# An antibody Fv on the strands and loops of a DUF6314 protein

Let's begin with the surface our binder covers: a stretch of beta strands and neighbouring loops, mixing aromatic, aliphatic and charged side chains. It belongs to a DUF6314 domain-containing protein from Limosilactobacillus fermentum.

Here is the target, possibly one domain of that protein: MKLYDYFLGDWQLTGTSRILTGHATTMHGTWRFSPLSPDSLLLTENGEMIMGKTAAPLSFWREYRYQFAGDRVLVYFHDQPSGNYELYQAYRLDENGHLLVPDNTYLCALDTYDARFELDNAHFAQHTWVNGPQKDYRLDKELQRI

And here is the starting antibody Fv: VH: QVQLQESGPGLVKPSETLSLTCTVSGFSVSRNEWHWVRQAPGKGLEWLGVIIHITLRYYNTPFTSRLTISVDTSKNQFSLKLSSVTAADTAVYYCARLEDDALDHWGQGTLVTVSS VL: EIVLTQSPDFQSVTPKEKVTITCRASQSPGTTLHWYQQKPDQSPKLLIKHATELESGIPSRFSGSGSGTDFTLTINSLEAEDAATYYCQQGLFDLVTFGQGTKLEIK

Predicted starting complex, target first:
Amino acid sequence: MKLYDYFLGDWQLTGTSRILTGHATTMHGTWRFSPLSPDSLLLTENGEMIMGKTAAPLSFWREYRYQFAGDRVLVYFHDQPSGNYELYQAYRLDENGHLLVPDNTYLCALDTYDARFELDNAHFAQHTWVNGPQKDYRLDKELQRI
Amino acid sequence: QVQLQESGPGLVKPSETLSLTCTVSGFSVSRNEWHWVRQAPGKGLEWLGVIIHITLRYYNTPFTSRLTISVDTSKNQFSLKLSSVTAADTAVYYCARLEDDALDHWGQGTLVTVSS
Amino acid sequence: EIVLTQSPDFQSVTPKEKVTITCRASQSPGTTLHWYQQKPDQSPKLLIKHATELESGIPSRFSGSGSGTDFTLTINSLEAEDAATYYCQQGLFDLVTFGQGTKLEIK
Repeated sequence: MKLYDYFLGDWQLTGTSRILTGHATTMHGTWRFSPLSPDSLLLTENGEMIMGKTAAPLSFWREYRYQFAGDRVLVYFHDQPSGNYELYQAYRLDENGHLLVPDNTYLCALDTYDARFELDNAHFAQHTWVNGPQKDYRLDKELQRI
Repeated sequence: QVQLQESGPGLVKPSETLSLTCTVSGFSVSRNEWHWVRQAPGKGLEWLGVIIHITLRYYNTPFTSRLTISVDTSKNQFSLKLSSVTAADTAVYYCARLEDDALDHWGQGTLVTVSS
Repeated sequence: EIVLTQSPDFQSVTPKEKVTITCRASQSPGTTLHWYQQKPDQSPKLLIKHATELESGIPSRFSGSGSGTDFTLTINSLEAEDAATYYCQQGLFDLVTFGQGTKLEIK
């Protein structure tokens, strides 16, 4: 039940981020989880980001592999040319079934990334904390099942 | 010592796909933010896009329908494909690393000419 | 999108003069404003990070200042080798925008 079935399908994305200098972004788009294997989903994130007050959005996209094992999900960055995946974070569902809590912090150059999920029936939130020499911001994504 | 080197065909026909590779030495492409920037003859610098964490891509608005940036971790390379090129795409193409919010390392650049 | 506007576009300069180049942002990039030097047929070279931080190996005659939306690159005693085009760049959210450039030539 489970986590694979929970994520599978399409979700409408809205989100915000706020940085040290007071600037904020908003974003909207889709998260699409499609079957990759009996115990894994491919996440495709497509969206547009609006920085500050500008009306000219910037398109973005990325892919992850979500690997499911009981109350755990391992999230990998996707490496298209090699077919390999690099672990981003592993998460464990809490006893109440509401939180996916990370086992590790991800390090990119000098920046650390730490994310967690708050799960509800047809909606979840993903909160990411980014901390580094010139970065100290929160990225908050809200996903609504379509 | 960190080094970036662009490679690829210097001549591309109109309507075809421009394809370049940046080979990275001294750092892992999976751990940094990798940018493409171009400069048309006599013009300023134009940011094309970035790939972050091997998969997160932001493309500058004029290029969103034509640009693809990808990473090959086994060769420690990242690449640029720009489809449906015209003479307006003639430029020197640079790959660059972003570190601490600044582009601190650049390739030497490669001229790509779009001509019949 | 943050638009960066440099002034002047072009300046003919005399050695040993103080030279000032400005960069104005359409909205504040915070401290994520950087300066580059590009000599003919060369790649851009990072001079100043975060508005004021001189990059290692760059001569002390270069300095950066400013905050908010107004930023300045200063060359306190110009040398002939400083003839180049200068760009400001913002990197907010790892997104890159360049100013249009300022070309300095020796008189």

Binder residues carry a VH or VL label, and numbering is sequential along each chain. Every structure and binding effect here is computed rather than measured. We compare each variant with the template, the best design so far. The starting design cannot be placed reliably on the target, so we cannot say what its residues touch.

## CDR-H2 and the light-chain loops

We start with VH Leu56Gln in CDR-H2, plus VL Gly30Arg/Leu95Ile in CDR-L1 and CDR-L3. These swaps add an amide and a positive charge and reshape an aliphatic side chain. Together they are predicted to weaken binding, and the modelled placement is too uncertain to tell us why.

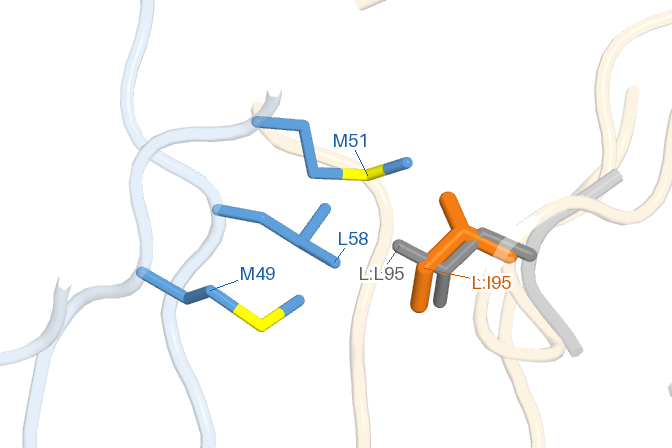
VL Leu95Ile is shown with target Met49, Met51 and Leu58, with the old side chain gray, the new one orange and target residues blue. The close-ups each come from a single predicted structure, whose polar contacts are dashed; the text goes by what most predictions agree on, which may be fewer bonds.

Next, VH Arg57Lys keeps a charge in CDR-H2, while VL Phe93Leu/Asp94Ser removes a ring and an acid from CDR-L3. The predicted effect is negative, with no dependable contacts to explain it.

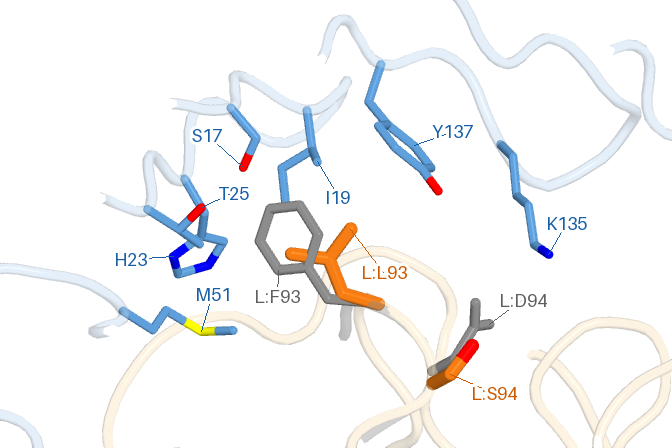
VL Phe93Leu/Asp94Ser is shown with target Ile19, His23, Lys135 and Tyr137.

VH His53Tyr puts a larger ring into CDR-H2. This is predicted to weaken binding. Space may be limited here, but without a trustworthy pose that is a guess.

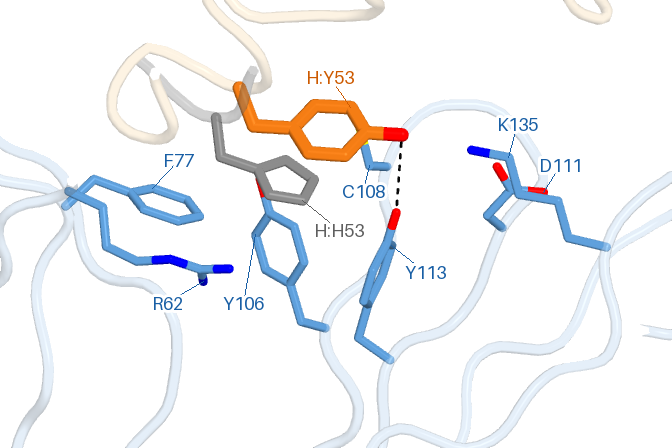
VH His53Tyr is shown with target Phe77, Tyr106, Cys108 and Tyr113.

Over in CDR-L2, VL His50Ile trades a polar ring for a branched hydrocarbon. The predicted effect is negative, and the structural cause stays unclear.

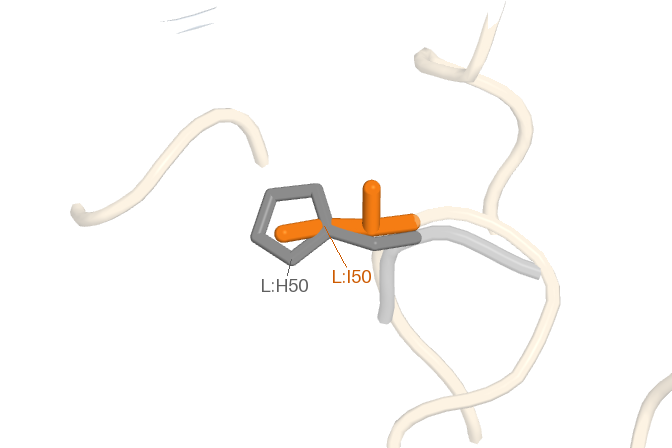
VL His50Ile is shown with the old binder laid onto the new pose and no target residue close enough to draw.

Now take VH Tyr58Arg/Asp101Glu with VL Phe93His, giving CDR-H2 another positive charge, CDR-H3 a longer acid and CDR-L3 a more polar ring. Binding is predicted to weaken. With three swaps and an unsettled pose, we cannot assign blame.

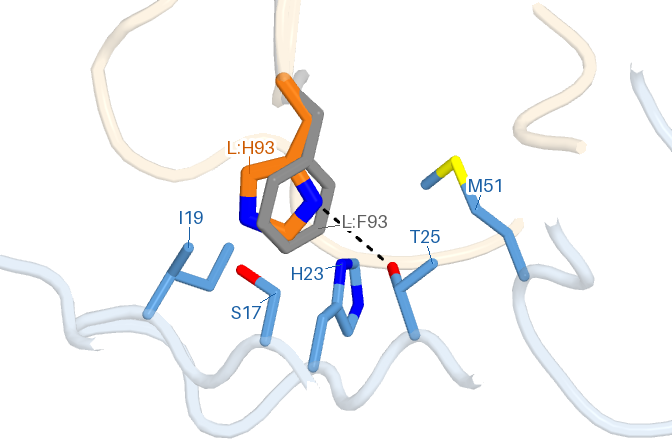
VL Phe93His is shown with target Ser17, Ile19, His23 and Thr25.

VH Arg57Phe with VL Gln27Thr/Leu95Phe adds rings to CDR-H2 and CDR-L3 and shortens a polar side chain in CDR-L1. The predicted effect is negative, and the added hydrophobic surface yields no well-defined complex.

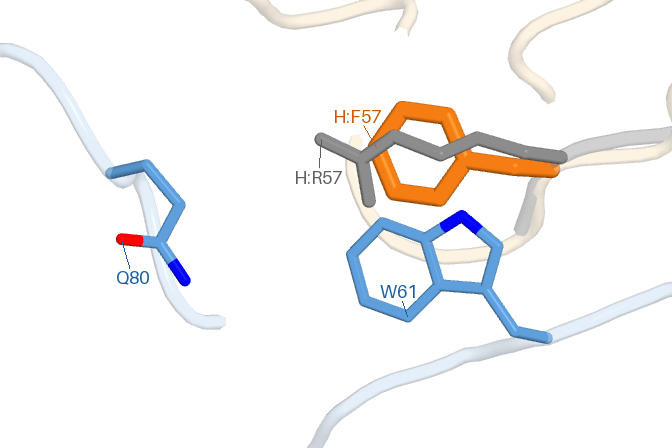
VH Arg57Phe is shown with target Trp61 and Gln80.

What about VH Leu56Lys alone, a charge in place of a hydrocarbon? It is predicted to weaken binding. The position may prefer a nonpolar side chain, although this uncertain model cannot establish that.

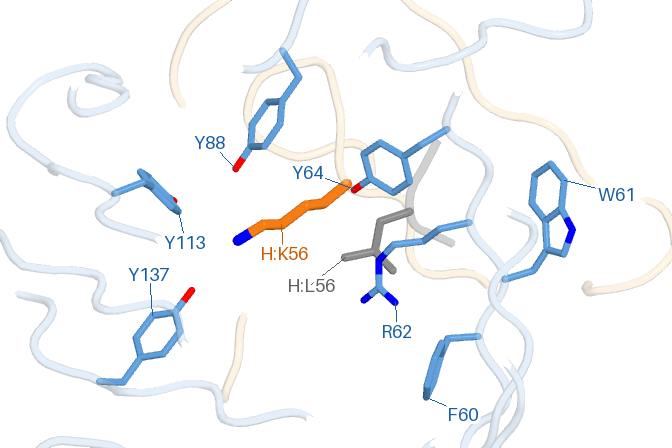
VH Leu56Lys is shown with target Phe60, Trp61, Arg62 and Tyr64.

VL Phe93Ile keeps its position hydrophobic but removes the ring. Its predicted effect is negative. All three variants replacing this phenylalanine have lost ground, suggesting that its large nonpolar ring matters, though we lack reliable contacts.

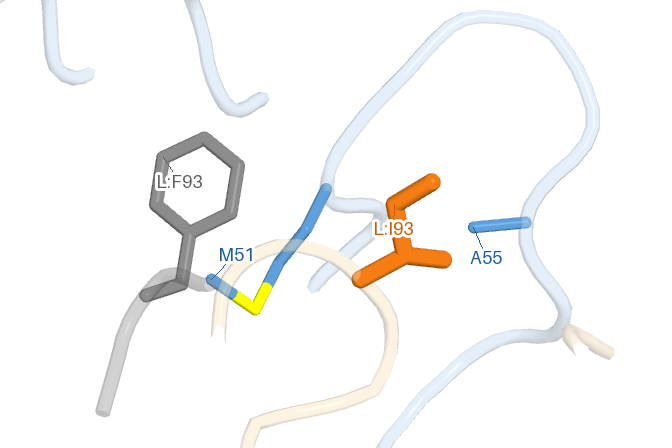
VL Phe93Ile is shown with target Met51 and Ala55, with the old binder laid onto the new pose.

VH His53Gly/Leu56Pro with VL Pro29Ile alters backbone freedom in CDR-H2 and CDR-L1, since glycine loosens a chain and proline restricts it. The combination is predicted to weaken binding. Loop shape could be responsible, but the pose remains unresolved, and the starting design is still our template.

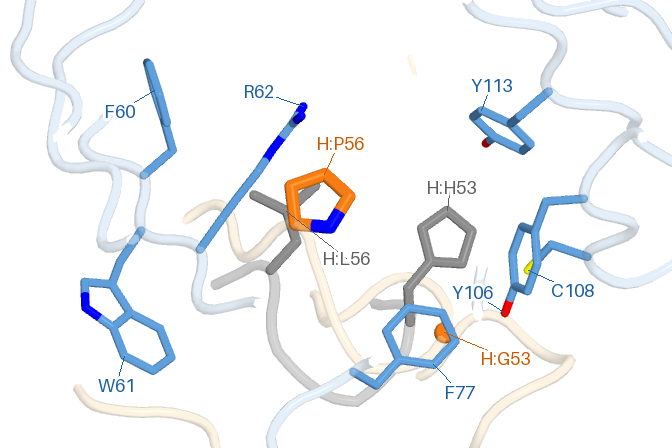
VH His53Gly/Leu56Pro is shown with target Phe60, Arg62, Phe77 and Tyr106.

## Around CDR-H1

Let's move to CDR-H1, where VH Glu33Tyr replaces an acid of unknown contacts with a hydroxyl-bearing ring. This is predicted to strengthen binding greatly, and the variant becomes the template.

We now have a pose we can read. VH Tyr33 rests against target Cys108, Ala109 and Asp111, and hydrogen-bonds to Asp111, Tyr113 and Lys135. Tyrosine probably suits this patch because it offers both a flat packing surface and a polar tip, whereas glutamate may have been repelled by target Asp111.

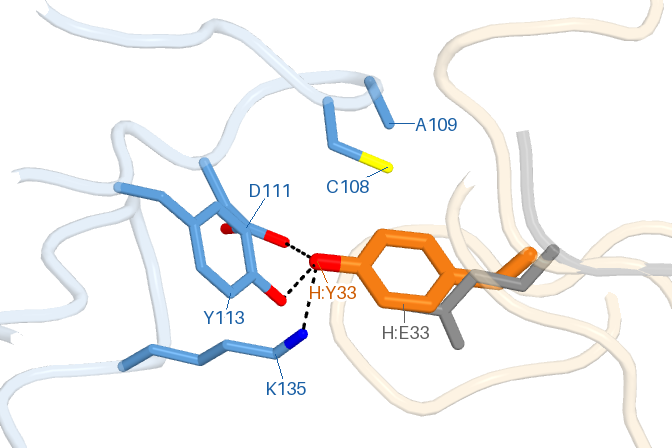
VH Glu33Tyr is shown with target Cys108, Ala109, Asp111, Tyr113 and Lys135.

In the same loop, VH Ser30Arg replaces a serine that hydrogen-bonds to target Glu86. The predicted effect is positive, so we carry it forward. Arginine lies against target Glu86 and forms salt bridges with both it and Asp79. Its length and charge plausibly let it engage two acids where serine reached one. Elsewhere, VL Glu1 gains a backbone hydrogen bond with target Met51.

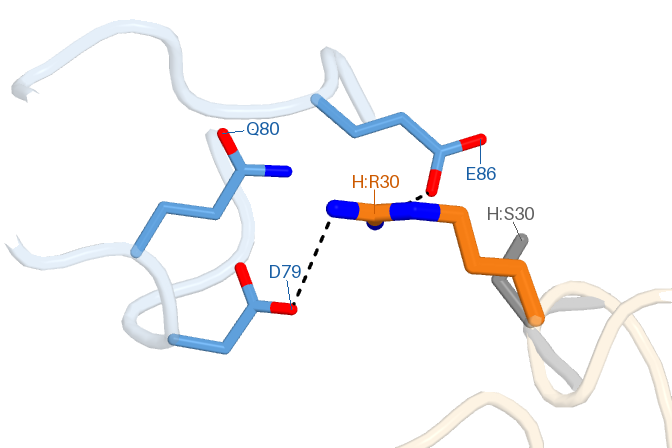
VH Ser30Arg is shown with target Asp79, Gln80 and Glu86.

Consider VH Asn32Tyr/Tyr33Phe/Leu56Tyr. In the template, the asparagine only grazes target Cys108 and Ala109, the tyrosine makes its hydrogen bonds, and the leucine sits against target Phe60 and Arg62. Binding is predicted to weaken sharply, and the pose becomes unreliable. Phenylalanine lacks the bonding hydroxyl, but either new tyrosine could also crowd the interface, and we cannot separate these effects.

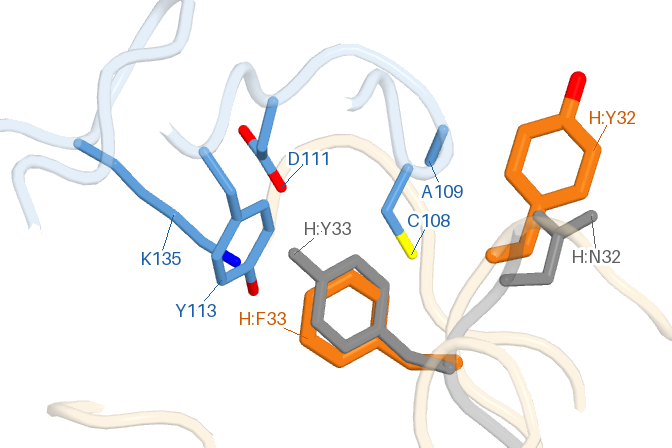
VH Asn32Tyr/Tyr33Phe is shown laid onto the earlier design's pose, with target Cys108, Ala109, Asp111, Tyr113 and Lys135.

VH Tyr33Leu changes only the residue that covers target Cys108 and Ala109 and bonds to Asp111, Tyr113 and Lys135. The predicted effect is strongly negative. Leucine finds no lasting contact, and its neighbours suffer too: VH Arg30 loses its salt bridge to target Asp79, while VH Arg31 loses its bridge to target Glu86 and its packing against Tyr106. So simply being uncharged seems insufficient here. The tyrosine probably anchors the whole loop.

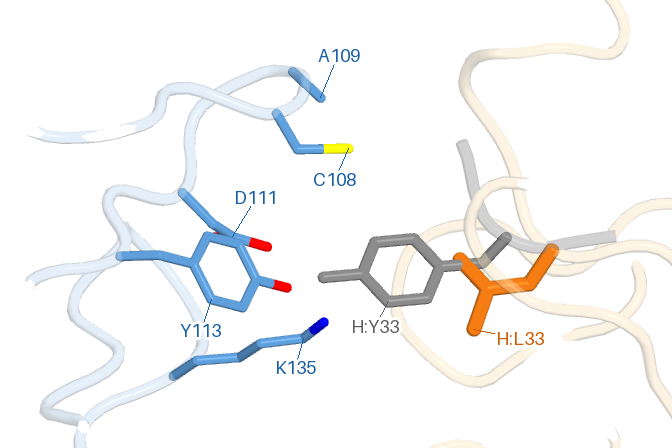
VH Tyr33Leu is shown with target Cys108, Ala109, Asp111, Tyr113 and Lys135.

## CDR-H2 and the CDR3 loops

VH Arg57Trp replaces a residue that lies against target Trp61 and pairs with it through a backbone hydrogen bond. The swap is predicted to weaken binding substantially. Tryptophan merely brushes target Ser59 and Phe60. VH Arg30 also loses its bridge to target Asp79, and VH His53 and Thr55 lose their packing against target Cys108 and Arg62, respectively. The bulky ring may push the loop off the target strand, so even a backbone contact can depend on the side chain.

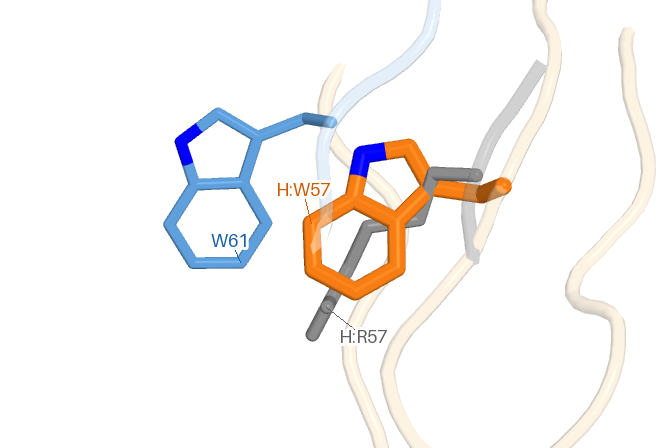
VH Arg57Trp is shown with target Trp61.

Now we combine VH His53Ala/Glu99Leu with VL Leu95Trp. The histidine touches target Phe77, Tyr106, Cys108 and Tyr113. The glutamate, in CDR-H3, meets target Leu110, and the CDR-L3 leucine contacts target Met49, Met51 and Leu58. This variant is predicted to strengthen binding, and all three swaps enter the template.

VH Ala53 keeps only target Phe77 and Tyr106, VH Leu99 gives target Leu110 a nonpolar partner, and VL Trp95 adds target Ile50 and Pro57 to the old contacts. VH Asp100 and Asp101 gain packing against target Leu110 and Gln134, respectively. VH Tyr33 trades its hydrogen bond to target Lys135 for packing, and VL Glu1 loses its backbone bond. Better hydrophobic matching is a reasonable explanation, but no single swap can take the credit.

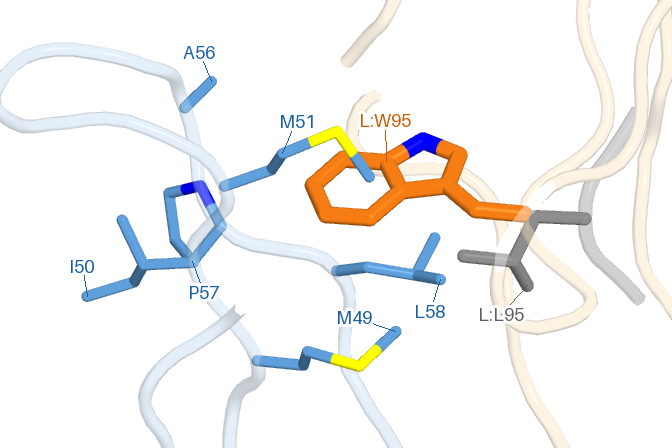
VL Leu95Trp is shown with target Met49, Ile50, Met51, Pro57 and Leu58.

Take VH Arg30Glu/Ile54Trp/Tyr58Asn. The arginine bridges target Asp79 and Glu86, the isoleucine touches target Phe77 and Asp79, and the tyrosine covers target Met49, Leu58 and Phe60. The predicted effect is large and negative, leaving no credible pose. An acid facing acids, extra bulk and a lost aromatic surface could each contribute. We keep the template.

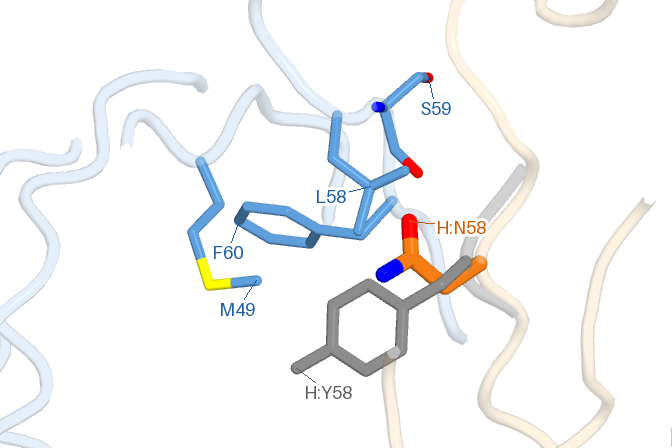
VH Tyr58Asn is shown laid onto the earlier design's pose, with target Met49, Leu58, Ser59 and Phe60.

## The whole interface

The highest-ranked design carries VH Ser30Arg/Glu33Tyr/His53Ala/Glu99Leu and VL Leu95Trp. Its interface is modelled with confidence, and it is predicted to bind far more strongly than the start.

Here is its sequence: VH: QVQLQESGPGLVKPSETLSLTCTVSGFSVRRNYWHWVRQAPGKGLEWLGVIIAITLRYYNTPFTSRLTISVDTSKNQFSLKLSSVTAADTAVYYCARLLDDALDHWGQGTLVTVSS VL: EIVLTQSPDFQSVTPKEKVTITCRASQSPGTTLHWYQQKPDQSPKLLIKHATELESGIPSRFSGSGSGTDFTLTINSLEAEDAATYYCQQGLFDWVTFGQGTKLEIK

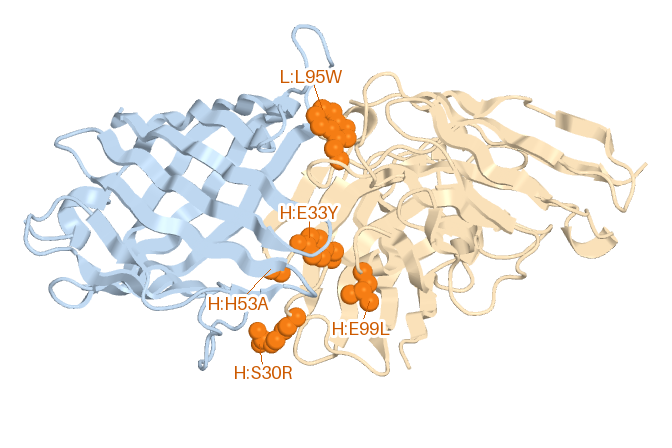
The whole complex is shown with the target pale blue, the binder pale orange and side chains that differ from the start as orange spheres.

So what does this target want? Above all, the predictions favor tyrosine at VH 33, with a ring for target Cys108 and Ala109 and a hydroxyl for Asp111 and Tyr113. They also favor arginine at VH 30, facing target Asp79 and Glu86 alongside VH Arg31.

In CDR-H2, they favor keeping VH Arg57 and Tyr59, whose backbones pair with target Trp61 and Ser59, and the packing side chains of VH Ile54, Leu56 and Tyr58. In CDR-L3, the model places aromatic VL Phe93 over target Ile19 and His23, while acidic VL Asp94 joins VH Asp101 in bridging target Lys135. Small VH Ala53, nonpolar VH Leu99 and broad VL Trp95 are favored as a set.

The swaps to avoid most clearly are leucine or glutamate at VH 33 and tryptophan at VH 57. With less structural support, the predictions also disfavor tyrosine at VH 53, lysine at VH 56 and isoleucine at VL 50 or VL 93.